The target is the copper-sensing transcriptional repressor CsoR from Legionella.

Target sequence: MPDHSSHTKERSRINRAVGQLQGIKRMIEQEQYCVDILSQLRAVRNAIKSIELSVLETHIIECIADASCCQDESLRVERIHEIMELLKKYE

Starting binder sequence: SVEEEELKFDLVRNFLMLILLASKYAPDAEAQLKEIEEKRRLMESGDYEGVGRLAREVYERARKAAKSEEQREELDRVFEKIIRDVEALEKM

Predicted starting complex, target first:
């Protein structure tokens, strides 16, 4: 995978989300109140959405930086179009 | 809340779409990277009105450089979504 930037922040956040999921598993095993379990599930979902956004933004930043080095205008436009199609999948 | 997080996601997605359109119509990687970073700062501080003002600057620059009515309409649609998201977030 041609990636010159670090996803270190995203890795740390994913590790935290894994811990949150493990905590939810324990809450279920302990038969905790379902409303409390649901609340924690929603918190993890929000954390995952935040991670998705960070990964996407990092990718776009890298593509904009790389596009500025492109000498071929048609290739630059094609790359931008591909990223735009990726963004549309989140509509 | 879940609704708030959904609006934030949509706002960032639309802002990034606007940046990509601007990079297509009015390429300026340094400015565009700086605008993404400023958007991050404004979002982190909860300054959604500030995100809207920043988006307007990007939008106006790109619209001025656009070469067809189709391109301008595309920019208008994305910018309108950004403003809608900002207004919804500000009411929360």
């Amino acid at each position: 995978m041609p990636d010159h930037s670090s996803h270190t922040k995203e890795r740390s956040r994913i590790n935290r989300a894994v811990g949150q999921l493990q905590g939810i598993k324990r809450m279920i095993e302990q038969e905790q109140y379902c409303v409390d379990i649901l609340s924690q599930l929603r918190a993890v979902r929000n954390a995952i959405k935040s991670i998705e956004l960070s990964v996407l933004e990092t990718h776009i930043i890298e593509c904009i930086a790389d596009a500025s080095c492109c000498q071929d205008e048609s290739l630059r436009v094609e790359r931008i179009h591909e990223i735009m199609e990726l963004l549309k999948k989140y509509e | 809340s879940v609704e708030e997080e959904e609006l934030k996601f949509d706002l960032v997605r639309n802002f990034l779409m606007l940046i990509l359109l601007a990079s297509k119509y009015a390429p300026d990687a340094e400015a565009q990277l700086k605008e993404i970073e400023e958007k991050r700062r404004l979002m982190e501080s909860g300054d959604y009105e500030g995100v809207g003002r920043l988006a307007r600057e990007v939008y106006e620059r790109a619209r001025k450089a656009a070469k067809s009515e189709e391109q301008r309409e595309e920019l208008d649609r994305v910018f309108e979504k950004i403003i809608r998201d900002v207004e919804a977030l500000e009411k929360m």

All structures here are computer models, and all effects on binding are predictions from scoring them, not measurements.

## Design 1: Leu20 to Lys

Leu20, on the binder's first helix, sits among the target's Ile60, Ile80, Ile83 and Met84. Changing it to Lys is predicted to diminish binding sharply, so Leu stays. The variant cannot be placed reliably on the target. The likely cause is the cost of burying a charge among hydrophobic side chains.

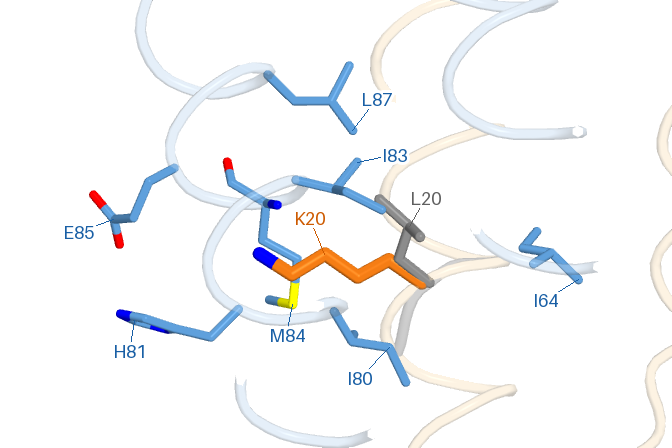
Leu20 to Lys, overlaid on the earlier pose near target Ile80, Ile83 and Met84, with the old side chain gray, the new one orange and target residues blue. In every panel, a dashed line is a polar contact in that particular model; only those that persist from model to model count as bonds in the text.

## Design 2: Leu33 to Ala

On the binder's second helix, Leu33 rests against target Ile61, Ile64 and Ala65. With Ala there, computed binding is essentially unchanged, and Leu is retained. Ala33 only grazes Ile61, but binder Ala29 now meets Ile64, which may compensate.

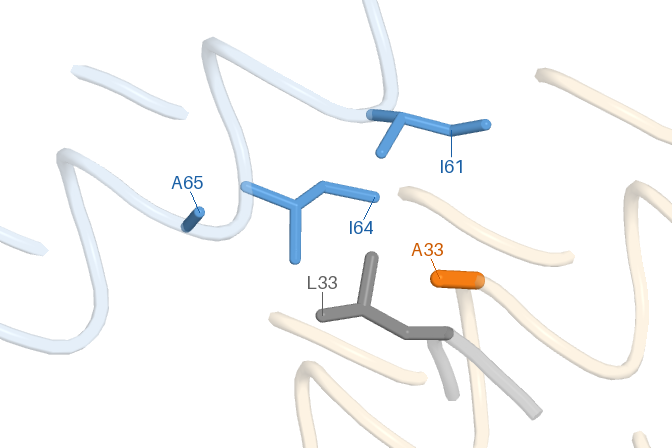
Leu33 to Ala, beside target Ile61, Ile64 and Ala65.

## Design 3: Val12 to Met, Lys24 to Leu, Leu33 to Ile

Binder Val12 touches target Leu53, Lys24 touches Ile80, and Leu33 covers Ile61, Ile64 and Ala65. Together the substitutions are predicted to boost binding, making this the best design so far.

Met12 and Ile33 keep their predecessors' partners, Leu24 adds target Val77, and binder Ala29 meets Ile64. Leucine plausibly suits the nonpolar surface around Ile80 better than lysine, but no substitution can be credited alone.

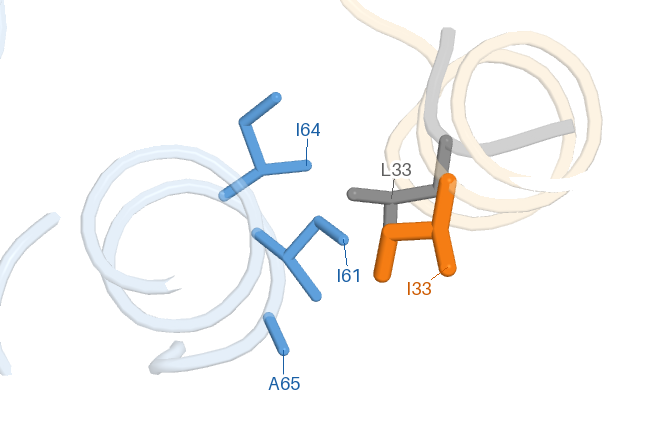
Leu33 to Ile, with target Ile61, Ile64 and Ala65.

## Design 4: Ser23 to Ala

Binder Ser23 hydrogen-bonds through its backbone to target Arg76. The Ala variant ranks about level with the best design so far and is not adopted. The bond survives, as expected when it needs no side-chain hydroxyl.

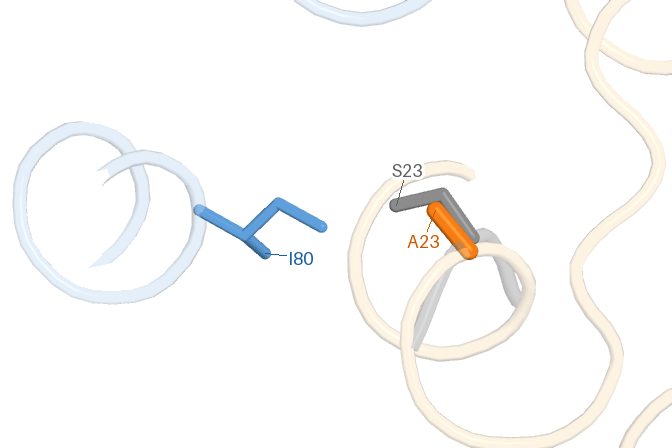
Ser23 to Ala, near target Ile80.

## Design 5: Arg13 to Tyr, Ala29 to Asp, Ile36 to Arg

Binder Arg13 lies against target Leu87, Tyr90 and Glu91, forming a salt bridge with the last. Ala29 touches target Ile64, and Ile36 touches Glu57 and Ile61. Computed binding goes down, and the set is dropped.

Tyr13 adds target Lys88 but cannot form the salt bridge. Asp29 trades Ile64 for a hydrogen bond to Ser68, and Arg36 retains only Ile61. Binder Ile33 also loses Ile61 and Ile64, so new charges may be loosening the second helix's hydrophobic contact.

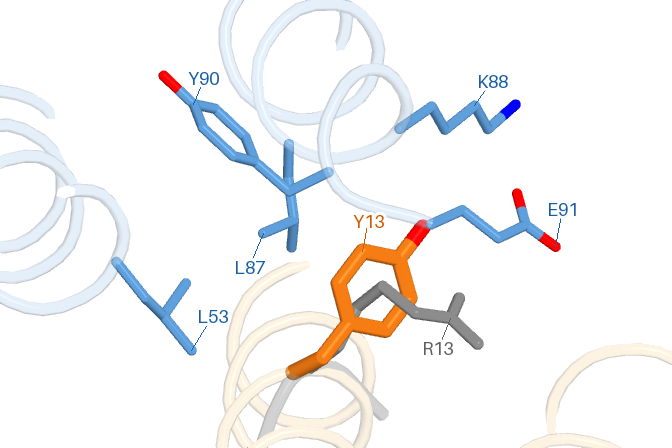
Arg13 to Tyr, among target Leu87, Lys88, Tyr90 and Glu91.

## Design 6: Met17 to His, Leu24 to Tyr, Gln32 to His

Binder Met17 spans target Met84, Leu87 and Lys88, while Leu24 touches Val77 and Ile80, and Gln32 touches Ile64. This design is far inferior by the score and is discarded.

His17 keeps only Leu87, Tyr24 exchanges Ile80 for Met84, and His32 scarcely reaches Ile64. Binder Leu20 loses Ile80 too. Rigid, partly polar rings probably fit this hydrophobic surface poorly, though the blame cannot be divided among them.

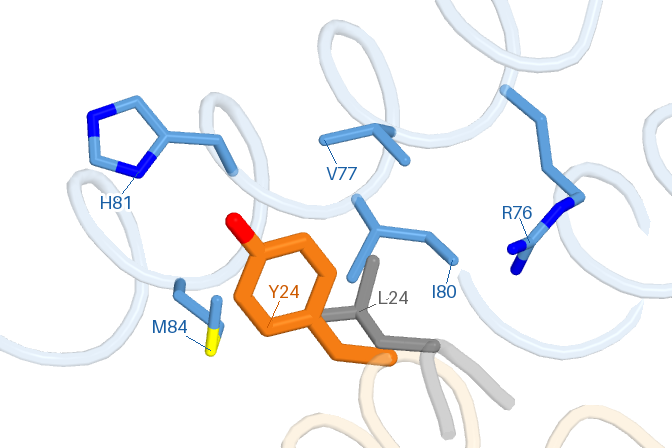
Leu24 to Tyr, near target Val77, Ile80 and Met84.

## Design 7: Ser23 to Ile

Binder Ser23, with its backbone bond to target Arg76, now becomes Ile. Computed binding holds steady, and Ser remains. Ile23 contacts target Ile64, Arg76 and Ile80, but the hydrogen bond disappears, binder Leu16 shifts from Ile60 to Leu87, and Met17 loses Lys88. Gains and losses may cancel.

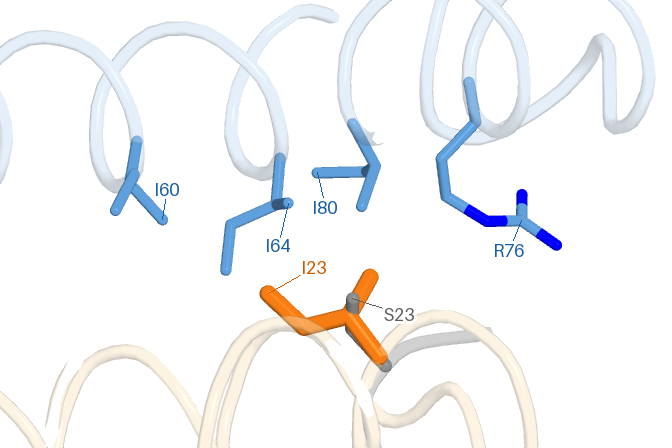
Ser23 to Ile, with target Ile64, Arg76 and Ile80.

## Design 8: Glu5 to Pro

Near the binder's N-terminus, Glu5 just brushes target Asn46. Pro makes no appreciable difference to the ranking and is not kept. It settles against Asn46, and its ring is probably tolerated because proline disturbs a helix least near the start.

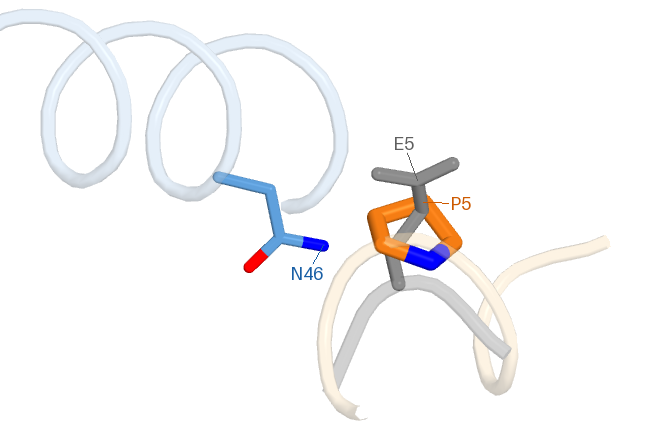
Glu5 to Pro, next to target Asn46.

## Design 9: Phe9 to Met, Leu16 to Val, Ala29 to Pro

Binder Phe9 contacts target Lys49, Leu53 and Tyr90, Leu16 contacts Glu57 and Ile60, and Ala29 contacts Ile64. The combination ranks worse, leaving the best design so far in place.

Met9 lies against target Asn46, Lys49 and Ser50, Val16 adds Leu87, and Pro29 moves to Ser68. Losing contact with Leu53 and Ile64 at these positions could matter, as could valine's lower preference for helices, but the effects are not separated.

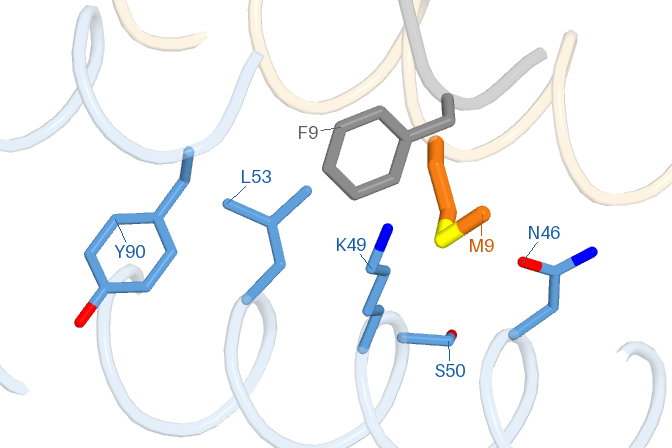
Phe9 to Met, near target Asn46, Lys49, Ser50, Leu53 and Tyr90.

## Design 10: Ile36 to Leu

Binder Ile36 leans on target Glu57 and Ile61. Its isomer Leu is comparable by the score, so Ile stays. Leu36 holds Ile61 but releases Glu57, suggesting that the exact branching matters little here.

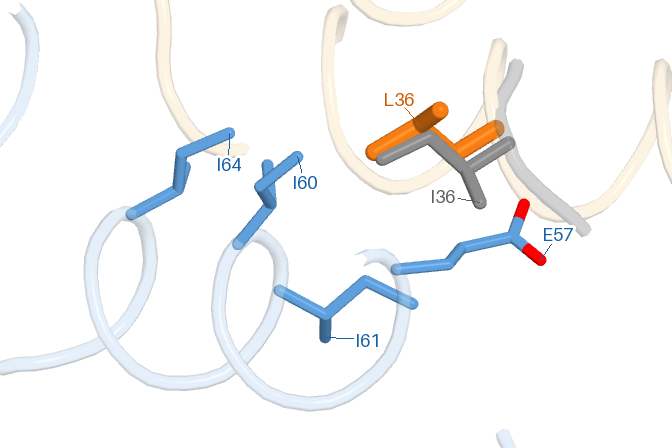
Ile36 to Leu, beside target Glu57 and Ile61.

## Design 11: Phe9 to Asn

The ring of binder Phe9 lies against target Lys49, Leu53 and Tyr90. With Asn in its place, computed binding goes up, and this becomes the best design so far.

Asn9 hydrogen-bonds to the backbone of target Asn46 and touches Ser50 and Leu53. Binder Glu6 gains a salt bridge to Arg42 and contact with Asn46, while Met12 reaches Glu57. A small amide seems to suit this largely polar stretch, perhaps letting the helix seat more closely.

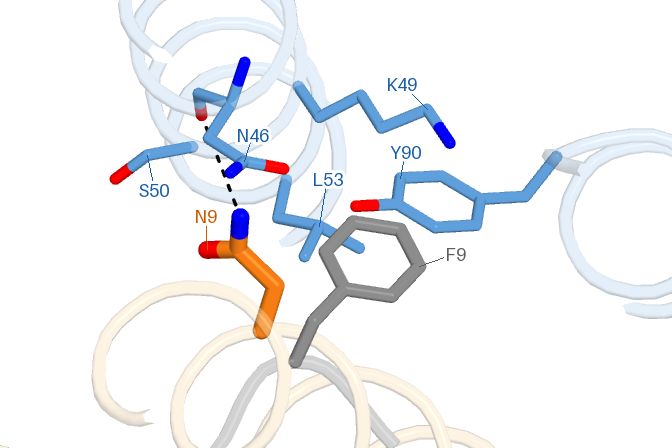
Phe9 to Asn, with target Asn46, Ser50 and Leu53.

## Design 12: Met12 to Ser, Leu20 to Met, Lys39 to Asn

Binder Met12 touches target Leu53 and Glu57, Leu20 occupies the patch around Ile80, and Lys39 forms a salt bridge with Glu57. The ranking hardly moves, and none of the substitutions is carried forward.

Met20 preserves leucine's contacts, consistent with a site that needs hydrophobic bulk. Ser12 only skims Leu53, and Asn39 has no stable partner. Those losses may be minor, or offset as binder Leu16 gains Leu87 and Ser23 gains Ile80.

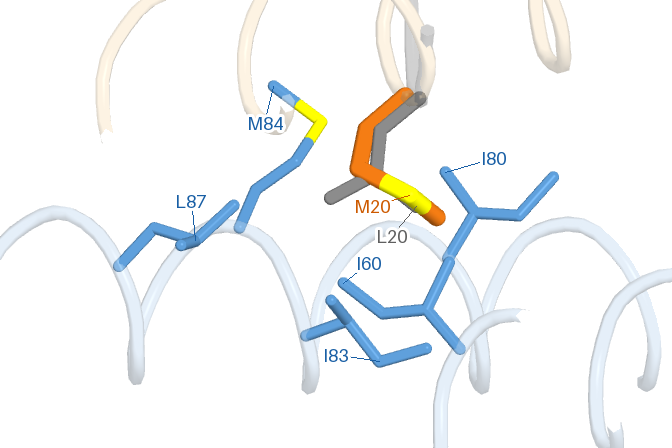
Leu20 to Met, among target Ile60, Ile80, Ile83 and Met84.

## Design 13: Leu21 to Met

Binder Leu21 touches target Met84. Met leaves predicted binding much as it was, so Leu is retained. The contact with Met84 becomes marginal, and binder Glu44 loses its salt bridge to target Lys9. Neither appears decisive.

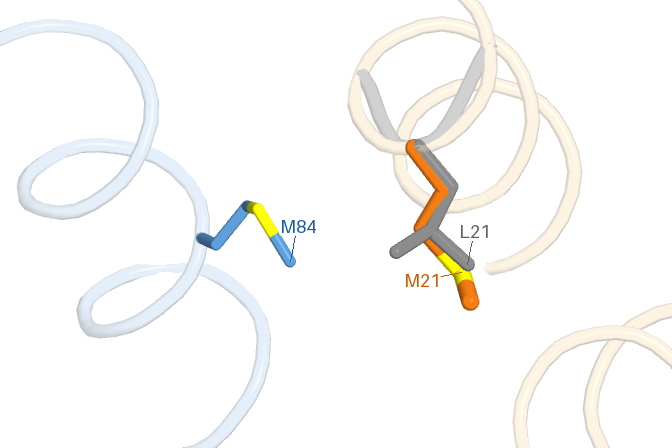
Leu21 to Met, beside target Met84.

## Design 14: Glu5 to Leu, Arg13 to Leu, Leu16 to Ile

Binder Glu5 grazes target Asn46, Arg13 now rests on Leu87 and hydrogen-bonds to its backbone, and Leu16 touches Glu57 and Ile60. The substitutions are predicted to diminish binding and are set aside.

Leu5 meets Asn46. Leu13 contacts Leu53, Tyr90 and Glu91 but loses Leu87 and the hydrogen bond, while Ile16 trades Ile60 for Leu87. Either loss could contribute. As in Design 9, a beta-branched residue at position 16 accompanies a decline, without proof that it is responsible.

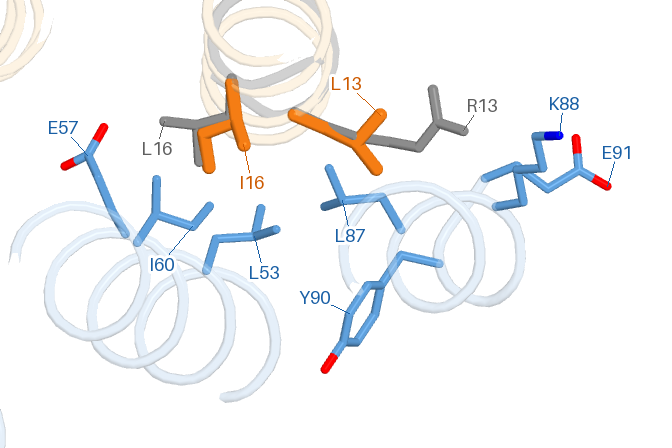
Arg13 to Leu and Leu16 to Ile, near target Leu53, Glu57, Ile60 and Leu87.

## Design 15: Ser23 to Met

Binder Ser23 still makes its backbone bond to target Arg76. Met ranks roughly the same and is not adopted. It keeps the bond and reaches target Ile64 and Ile80, but binder Pro27, Ala29 and Ile33 lose Arg76, Ile64 and Ile61, respectively. Bulk here seems to redistribute contacts without a net benefit.

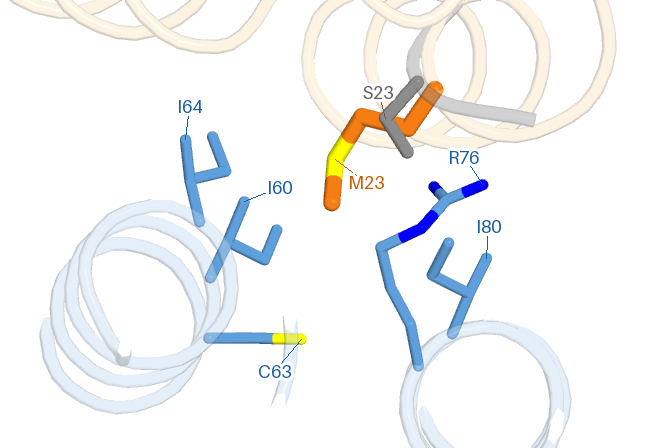
Ser23 to Met, with target Ile64, Arg76 and Ile80.

## Design 16: Arg13 to Trp

Binder Arg13 touches target Leu87 and hydrogen-bonds to its backbone. The Trp variant is superior by the score and takes over as the best design so far.

Trp13 keeps both interactions and extends to target Leu53, Lys88 and Glu91. Elsewhere, binder Leu20 gains Ile64, Ser23 gains Ile80, and Glu6 hydrogen-bonds to Asn46. The indole probably helps by offering a broad nonpolar face together with a hydrogen-bond donor. Leu13 and Tyr13 both lacked the bond to Leu87, although each came with other substitutions.

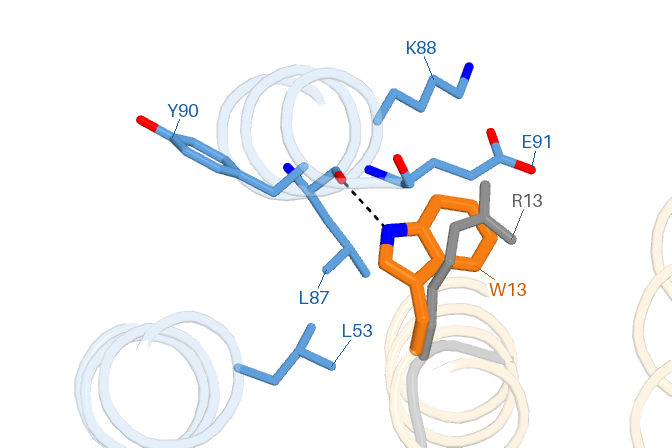
Arg13 to Trp, among target Leu53, Leu87, Lys88 and Glu91.

## Design 17: Trp13 to Ala

Binder Trp13 bridges target Leu53, Leu87, Lys88 and Glu91. With Ala, computed binding goes down, so Trp stays. Ala13 makes only faint contact with Leu53 and Leu87, the hydrogen bond vanishes, and the gains at binder Glu6, Leu20 and Ser23 are reversed. This supports a role for the indole itself, possibly including steadying the whole helix against the target.

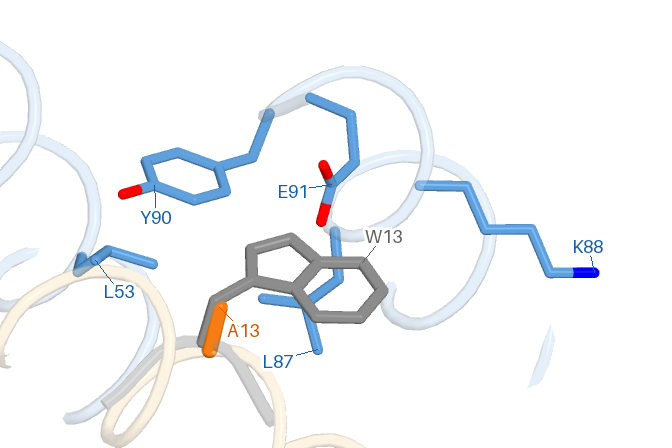
Trp13 to Ala, near target Leu53 and Leu87.

## What the target favors

The best overall is Design 16, which ranks far better than the start. It carries Phe9 to Asn, Val12 to Met, Arg13 to Trp, Lys24 to Leu and Leu33 to Ile, and its interface is modelled with confidence.

Final binder sequence: SVEEEELKNDLMWNFLMLILLASLYAPDAEAQIKEIEEKRRLMESGDYEGVGRLAREVYERARKAAKSEEQREELDRVFEKIIRDVEALEKM

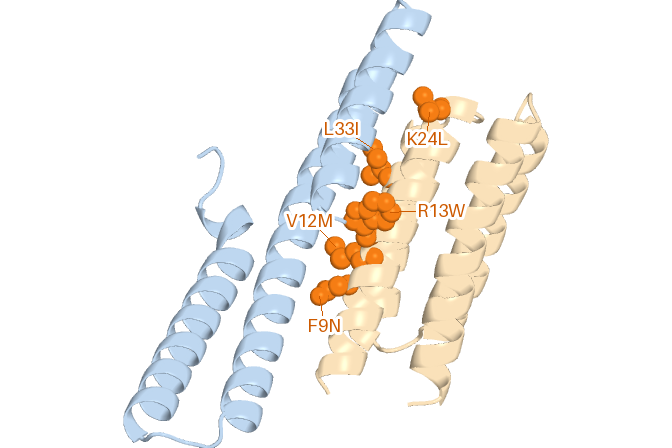
The final complex, with the target pale blue, the binder pale orange and the side chains that differ from the start as orange spheres.

The predictions favor a hydrophobic center on the binder's first helix. Leu20 fills the patch formed by target Ile60, Ile64, Ile80, Ile83 and Met84, flanked by binder Leu16, Met17 and Leu24. Binder position 13 is best served by a large ring that spans target Leu53 and Leu87 and donates a backbone hydrogen bond. At position 9, a small polar side chain bonding to target Asn46 is preferred over Phe.

On the second helix, binder Ile33 and Ile36 cover target Ile61, while Lys39 and Arg40 pair with Glu57. Binder positions 5, 21, 23, 33 and 36 tolerate the single substitutions tried, with no predicted gain.

The clearest things to avoid are a buried charge at binder position 20 and a tiny side chain at 13. With less certainty, because they appeared only in combinations, the predictions also disfavor polar rings at 17, 24 and 32, beta-branching at 16, and new charges at 29 and 36.